Client: The target is PBS lyase from Methanoculleus: MPTIDEIDTMRDARDVDGLIRALADPDEFVRSQAALSLGTLADPRAEEPLARVKSEDPSASVREAAATAHRWVVGRLREIEATR

The starting antibody Fv is: VH: DVQLQESGPSLVKPSQTLSLTCSVTGDSVSLIDWSWIRKFPGNRLEYMGYVDHDGDTSYNPSLKSRISITRDTSKNQYYLDLNSVTTEDTATYYCANFNLEYWGQGTLVTVSA VL: DIVLTQSPATLSVTPGNSVSLSCRASQSVQRFLHWYQQKSHESPRLLIKFVSTSVSGIPSRFSGSGSGTDFTLSINSVETEDFGMYFCQQSMEINSTFGGGTKLEIK

Folding the sequences together gives this model.
Amino acid sequence: MPTIDEIDTMRDARDVDGLIRALADPDEFVRSQAALSLGTLADPRAEEPLARVKSEDPSASVREAAATAHRWVVGRLREIEATR
Amino acid sequence: DVQLQESGPSLVKPSQTLSLTCSVTGDSVSLIDWSWIRKFPGNRLEYMGYVDHDGDTSYNPSLKSRISITRDTSKNQYYLDLNSVTTEDTATYYCANFNLEYWGQGTLVTVSA
Amino acid sequence: DIVLTQSPATLSVTPGNSVSLSCRASQSVQRFLHWYQQKSHESPRLLIKFVSTSVSGIPSRFSGSGSGTDFTLSINSVETEDFGMYFCQQSMEINSTFGGGTKLEIK
Repeated sequence: MPTIDEIDTMRDARDVDGLIRALADPDEFVRSQAALSLGTLADPRAEEPLARVKSEDPSASVREAAATAHRWVVGRLREIEATR
Repeated sequence: DVQLQESGPSLVKPSQTLSLTCSVTGDSVSLIDWSWIRKFPGNRLEYMGYVDHDGDTSYNPSLKSRISITRDTSKNQYYLDLNSVTTEDTATYYCANFNLEYWGQGTLVTVSA
Repeated sequence: DIVLTQSPATLSVTPGNSVSLSCRASQSVQRFLHWYQQKSHESPRLLIKFVSTSVSGIPSRFSGSGSGTDFTLSINSVETEDFGMYFCQQSMEINSTFGGGTKLEIK
């Protein structure tokens, strides 16, 4: 189970898959930090996981973090499509 | 390119509903979040709310039940309705995309008897 | 609501000199802090996203730094077209908020 320091390390290393796995952590603070970190990276792989967490996570603070992050990931997807 | 354009009345009487339209070109209203922001005299900016890609809304609590943001995906437009306005609602109103990178030109709405 | 306090309210500078603008948050916004420029009769223009990430088309003399609650926009070698209002904005919460602004004016 990652600590908050390990979440920050994953973000800095751009470990998107590690951060997506952290969205299932039993600790709501870890889930929230993972969601926000995915938002700053805005990697398209995070779109579906964040959409699910946004609607289904039992924690209101995690749902809000996921909604924030999801907005940025969707925006990145649109930028990629616009350049094709 | 994404372009946004506000339209609507420039003068509204107190107690009426302020209704504005944002017309979007170069992107689809149904795919991402679309926002309304206003700027009061004195340079204070207030984020008003957004409609998301599912059509769900989120509103600034200070506006409570007075605000409604809706969309018409067939026209590629989204709308602001602000009920029961007072002179304190006098501001320049902007529409913008999800990350506030693309803004409309702004439209000044004056609330006056 | 997360309150963003910008300082100074007004900053007078001679073109060619460098300046720093401060934004302080009432609670941590992590890296969800963005900077905008607004000139008279124009819409706001996004300069810097996520504290320090450059936006395409923005001159390299603009840079951002900070984290958590304490953030800085730096402008190296201010040019005459840089005068105007500067706002910070937090997007940590869905109910986003803006700072009160710093006016950058010619000395």

Consultant: Every structure here is predicted, and each binding outcome is computed from its interface rather than measured.

Client: Numbering each chain sequentially, what happens with heavy S35N and Y50F?

Consultant: Heavy Ser35 grazes target Arg71, and heavy Tyr50 rests against it. Predicted binding is essentially unchanged. Asn35 adds a hydrogen bond to Arg71 and Phe50 keeps the ring contact, with no net benefit, so the starting design remains the parent sequence.

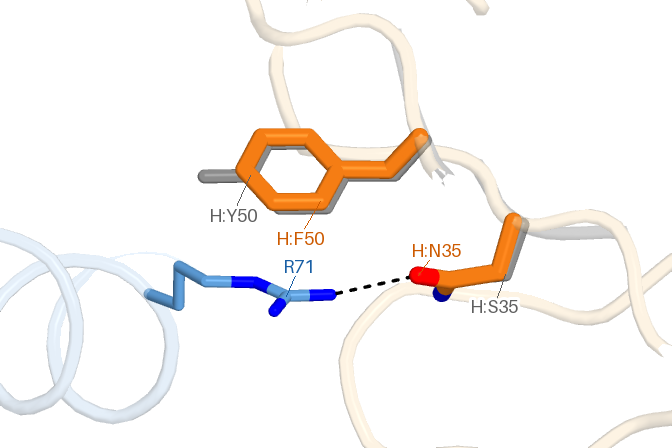
Heavy S35N and Y50F beside target Arg71, with old side chains gray, new ones orange and target residues blue. Dashes in these pictures mark polar contacts in a single prediction; the discussion ignores those that don't recur across predictions.

Client: What about light F32P with H34Y?

Consultant: Light Phe32 lies against target Leu36, Thr40 and Thr68, and light His34 against Trp72. The modelled interaction gets much weaker, and no reliable pose emerges. Proline may distort the loop, or tyrosine may crowd Trp72, but their effects can't be separated. Neither is kept.

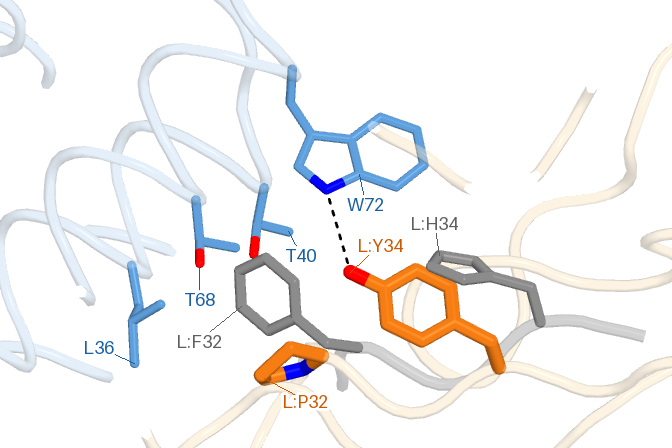
Light F32P and H34Y with target Leu36, Thr40, Thr68 and Trp72.

Client: And heavy N99W?

Consultant: Heavy Asn99, in CDR-H3, touches target Trp72. This mutation is expected to reduce affinity and is dropped. The variant's placement is uncertain, though a bulky indole may simply not fit there.

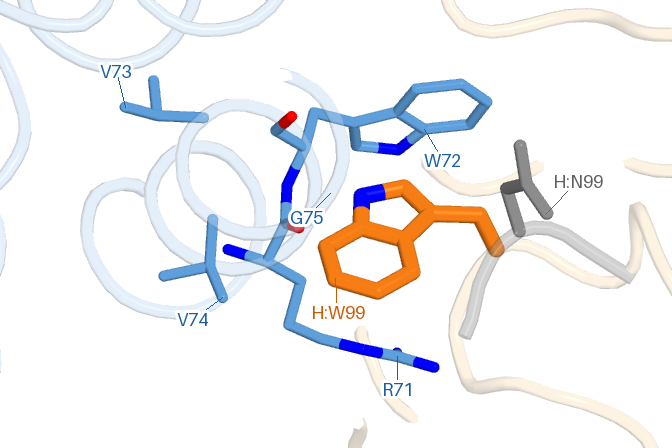
Heavy N99W overlaid on the parent pose, near target Arg71, Trp72 and Gly75.

Client: How do heavy L31W and F98R fare together?

Consultant: Heavy Leu31 contacts target Arg78. Heavy Phe98 covers Arg71, Trp72 and Gly75, and its backbone hydrogen-bonds to Arg71. Predicted binding is far weaker, with no dependable pose, so the parent sequence stays. A positive charge beside Arg71 could be unfavorable, but the large tryptophan may also contribute.

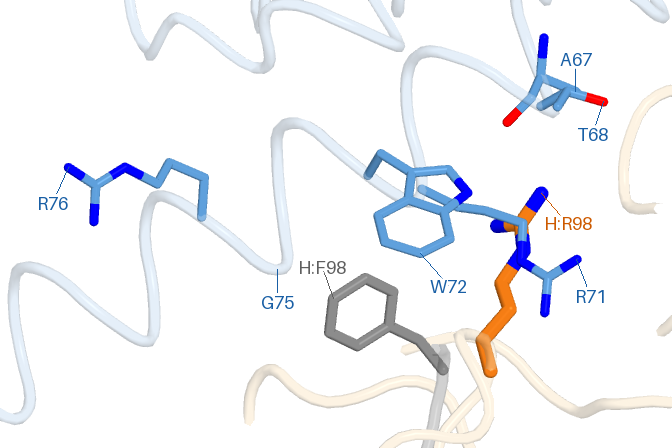
Heavy F98R overlaid on the parent pose, near target Arg71, Trp72, Gly75 and Arg76.

Client: What does heavy F98L do alone?

Consultant: It removes that same ring from target Arg71, Trp72 and Gly75, and expected affinity hardly moves. Leu98 keeps the backbone hydrogen bond but loses the packing, and heavy Tyr50 loses its Arg71 contact. The ring therefore seems dispensable, although the parent sequence retains it.

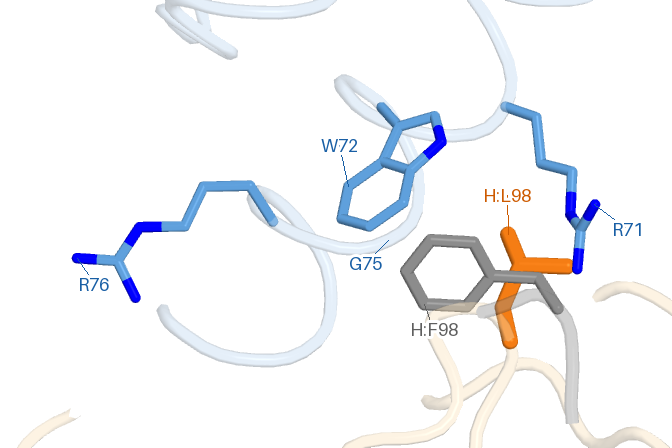
Heavy F98L with target Arg71, Trp72, Gly75 and Arg76.

Client: What about light F50V?

Consultant: Light Phe50, in CDR-L2, sits against target Thr40 and Trp72. With valine, the modelled interaction gets far weaker. No trustworthy pose is available, but a short, branched side chain probably can't reproduce the ring's fit. Phe50 stays.

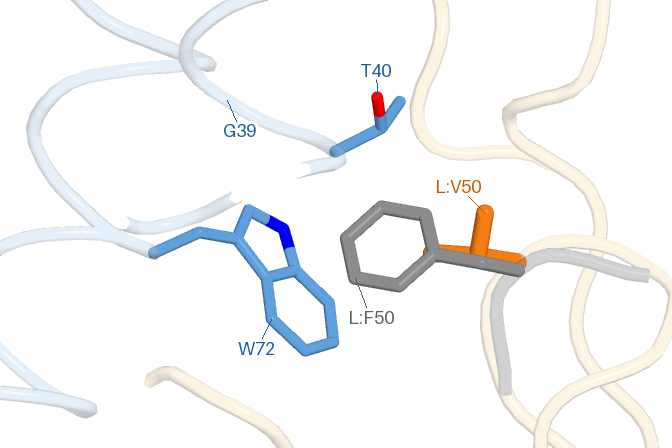
Light F50V overlaid on the parent pose, near target Gly39, Thr40 and Trp72.

Client: And light F32Y with E93Y?

Consultant: Light Phe32 touches target Leu36, Thr40 and Thr68, while light Glu93 sits near the similarly negative Glu64. The pair is expected to enhance affinity greatly, and this variant becomes the parent sequence. Tyr32 keeps the old contacts, adds Gly39 and Trp72, and hydrogen-bonds to the Leu36 backbone. Tyr93 only brushes Glu64. Better anchoring and relief of charge repulsion are both plausible, and neither mutation can take sole credit.

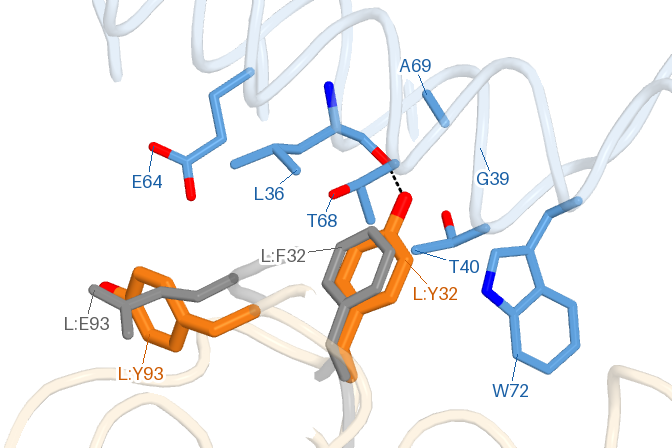
Light F32Y and E93Y with target Leu36, Gly39, Thr40, Glu64, Thr68 and Trp72.

Client: What happens with light F50Y?

Consultant: This adds a hydroxyl to the ring lying against target Thr40 and Trp72. Predicted binding is much weaker, and the mutation is discarded. Without a reliable pose the cause is unclear, but the site may have no room or partner for a hydroxyl. Together with valine, this suggests a close fit to phenylalanine.

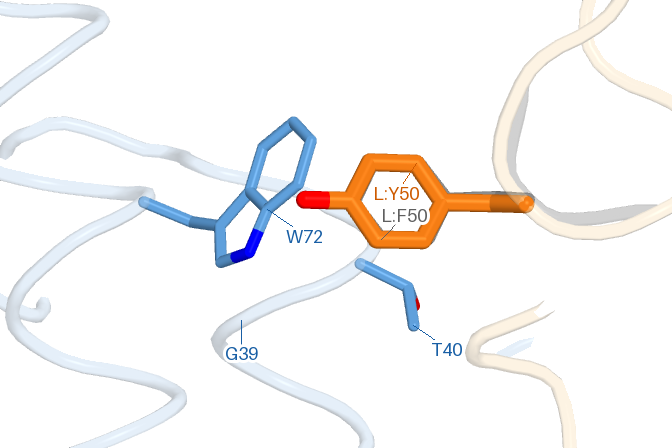
Light F50Y overlaid on the parent pose, near target Gly39, Thr40 and Trp72.

Client: How about light Q30S with Y32F?

Consultant: In CDR-L1, Gln30 hydrogen-bonds to target Gln33 and touches Leu36, while Tyr32 bonds to the Leu36 backbone amid broad packing. The modelled interaction gets weaker, so neither mutation is adopted. Ser30 scarcely reaches Leu36, and Phe32 gives up Gly39 and Trp72. Both hydrogen bonds disappear, and either loss could matter.

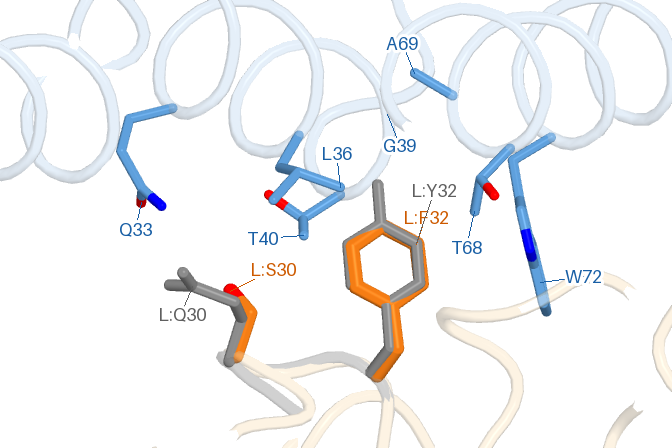
Light Q30S and Y32F with target Gln33, Leu36, Gly39, Thr40, Thr68 and Trp72.

Client: What does light S91L do?

Consultant: Light Ser91, in CDR-L3, makes only glancing contact with target Thr68 and Trp72. Predicted binding stays about level. Leu91 settles against Trp72, and heavy Leu31 picks up target Glu81 and Ala82, but this extra packing apparently adds little. The parent sequence is unchanged.

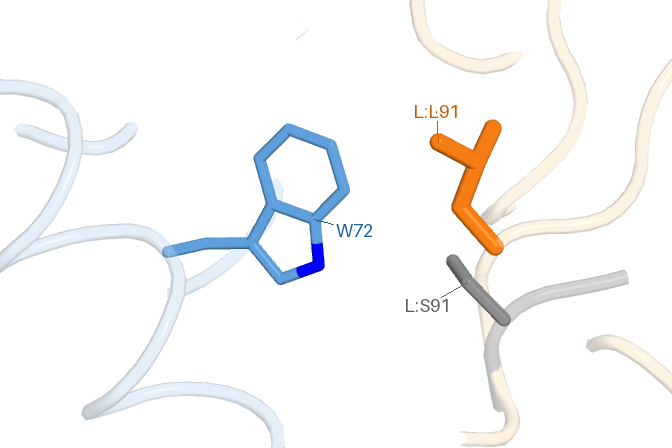
Light S91L beside target Trp72.

Client: And light R31E?

Consultant: Light Arg31 lies against target Arg11, bringing two positive charges together. Reversing the charge leaves expected affinity much the same, so it isn't carried forward. Glu31 only skims Arg11 and Thr40, and perhaps lost packing offsets the reduced repulsion.

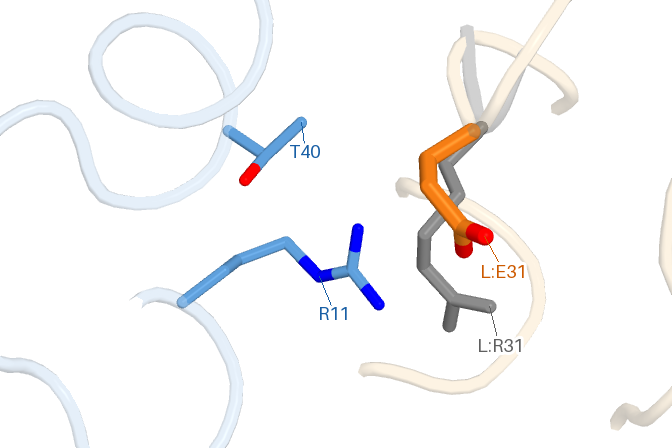
Light R31E with target Arg11 and Thr40.

Client: What about light S91D?

Consultant: It replaces the serine that just grazes target Thr68 and Trp72. Predicted binding is stronger, and the mutation joins the parent sequence. Asp91 both touches Trp72 and hydrogen-bonds to it, and heavy Phe98 regains its backbone bond to Arg71. Since leucine supplies packing without benefit, the likely advantage is a carboxylate accepting a hydrogen bond from the indole NH.

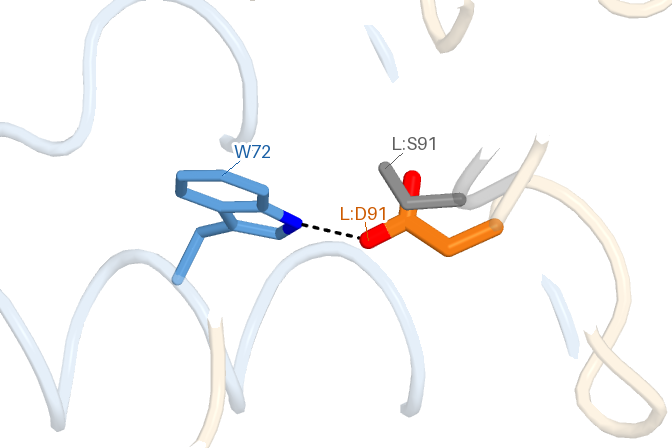
Light S91D beside target Trp72.

Client: How do light Y32D and M92Y fare?

Consultant: Light Tyr32 now bonds to the backbone of target Leu36 and Thr40, and also contacts Gly39 and Thr68. Light Met92 touches Leu36 and makes a backbone hydrogen bond to Thr68. These mutations are expected to reduce affinity sharply and are set aside. No convincing pose results. Aspartate probably can't replace the ring's broad contact, though tyrosine at 92 might also clash.

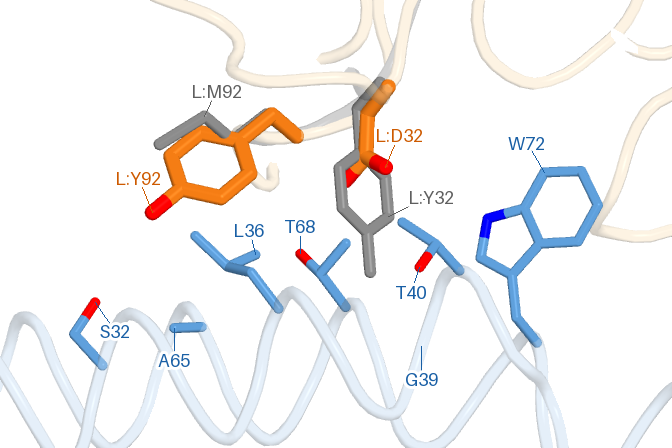
Light Y32D and M92Y overlaid on the parent pose, near target Leu36, Gly39, Thr40 and Thr68.

Client: And heavy S35I?

Consultant: Heavy Ser35 is barely within reach of target Arg71. The modelled interaction holds roughly steady, and serine stays. Ile35 finds no consistent target contact, and the bond from heavy Phe98 to Arg71 is lost. As with the asparagine variant, this position seems to matter little.

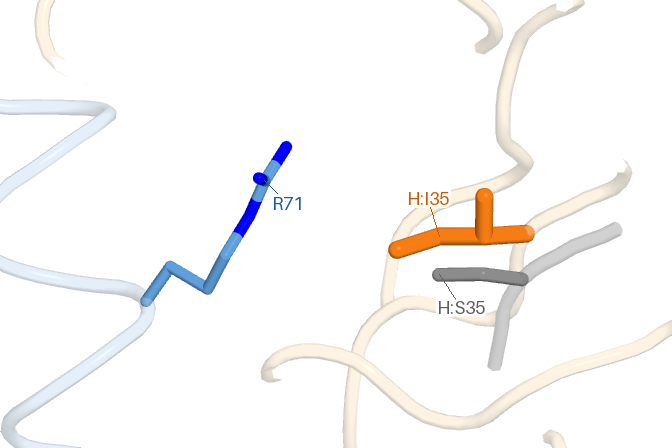
Heavy S35I beside target Arg71.

Client: What happens with light F50S?

Consultant: Light Phe50 still rests on target Thr40 and Trp72. With serine, predicted binding is far weaker, so the parent sequence stands. Ser50 has no stable target contact. Light Tyr32 trades packing on Thr40 for Trp72, light Gln30 touches Leu36, and heavy Asp52 forms a salt bridge with target Lys54. Those gains apparently can't make up for the missing ring.

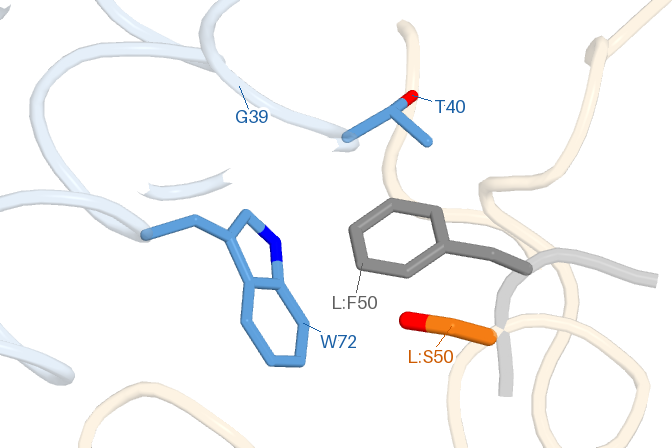
Light F50S with target Gly39, Thr40 and Trp72.

Client: Which design is best overall?

Consultant: It is the variant carrying light F32Y, S91D and E93Y, with the heavy chain unchanged. Its interface is confidently modelled, and predicted binding is much stronger than at the start. Its sequence is: VH: DVQLQESGPSLVKPSQTLSLTCSVTGDSVSLIDWSWIRKFPGNRLEYMGYVDHDGDTSYNPSLKSRISITRDTSKNQYYLDLNSVTTEDTATYYCANFNLEYWGQGTLVTVSA VL: DIVLTQSPATLSVTPGNSVSLSCRASQSVQRYLHWYQQKSHESPRLLIKFVSTSVSGIPSRFSGSGSGTDFTLSINSVETEDFGMYFCQQDMYINSTFGGGTKLEIK

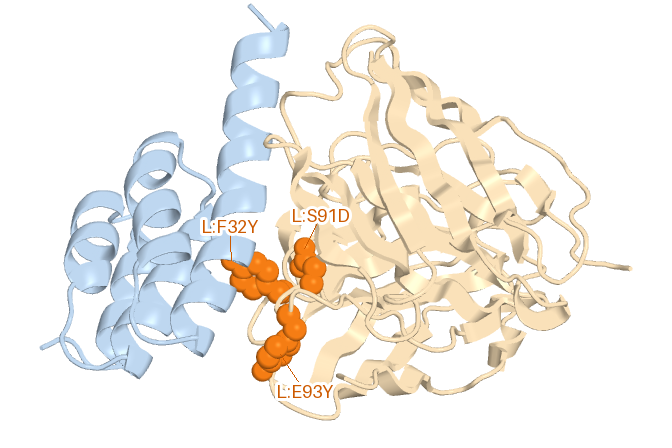
The final complex, with the target pale blue, the binder pale orange and side chains that differ from the start as orange spheres.

Client: What does this target want from a binder?

Consultant: The predictions favor a close light-chain fit against the helical surface around target Leu36, Thr40, Thr68 and Trp72. That means phenylalanine at light 50 and a hydrogen-bond acceptor, aspartate, at light 91. They also favor tyrosine at light 32, reaching the target backbone, paired with an uncharged residue at light 93 near target Glu64.

On the heavy chain, the modelled Asp33 forms a salt bridge with target Arg71, while Leu31 and Ile32 cover Arg78, though their individual importance is untested. Heavy 35 tolerates change, and heavy 98 accepts leucine.

The predictions argue against valine, serine or even tyrosine at light 50, and against tryptophan at heavy 99. Proline or aspartate at light 32 and arginine at heavy 98 also look risky, although each appears only alongside another mutation.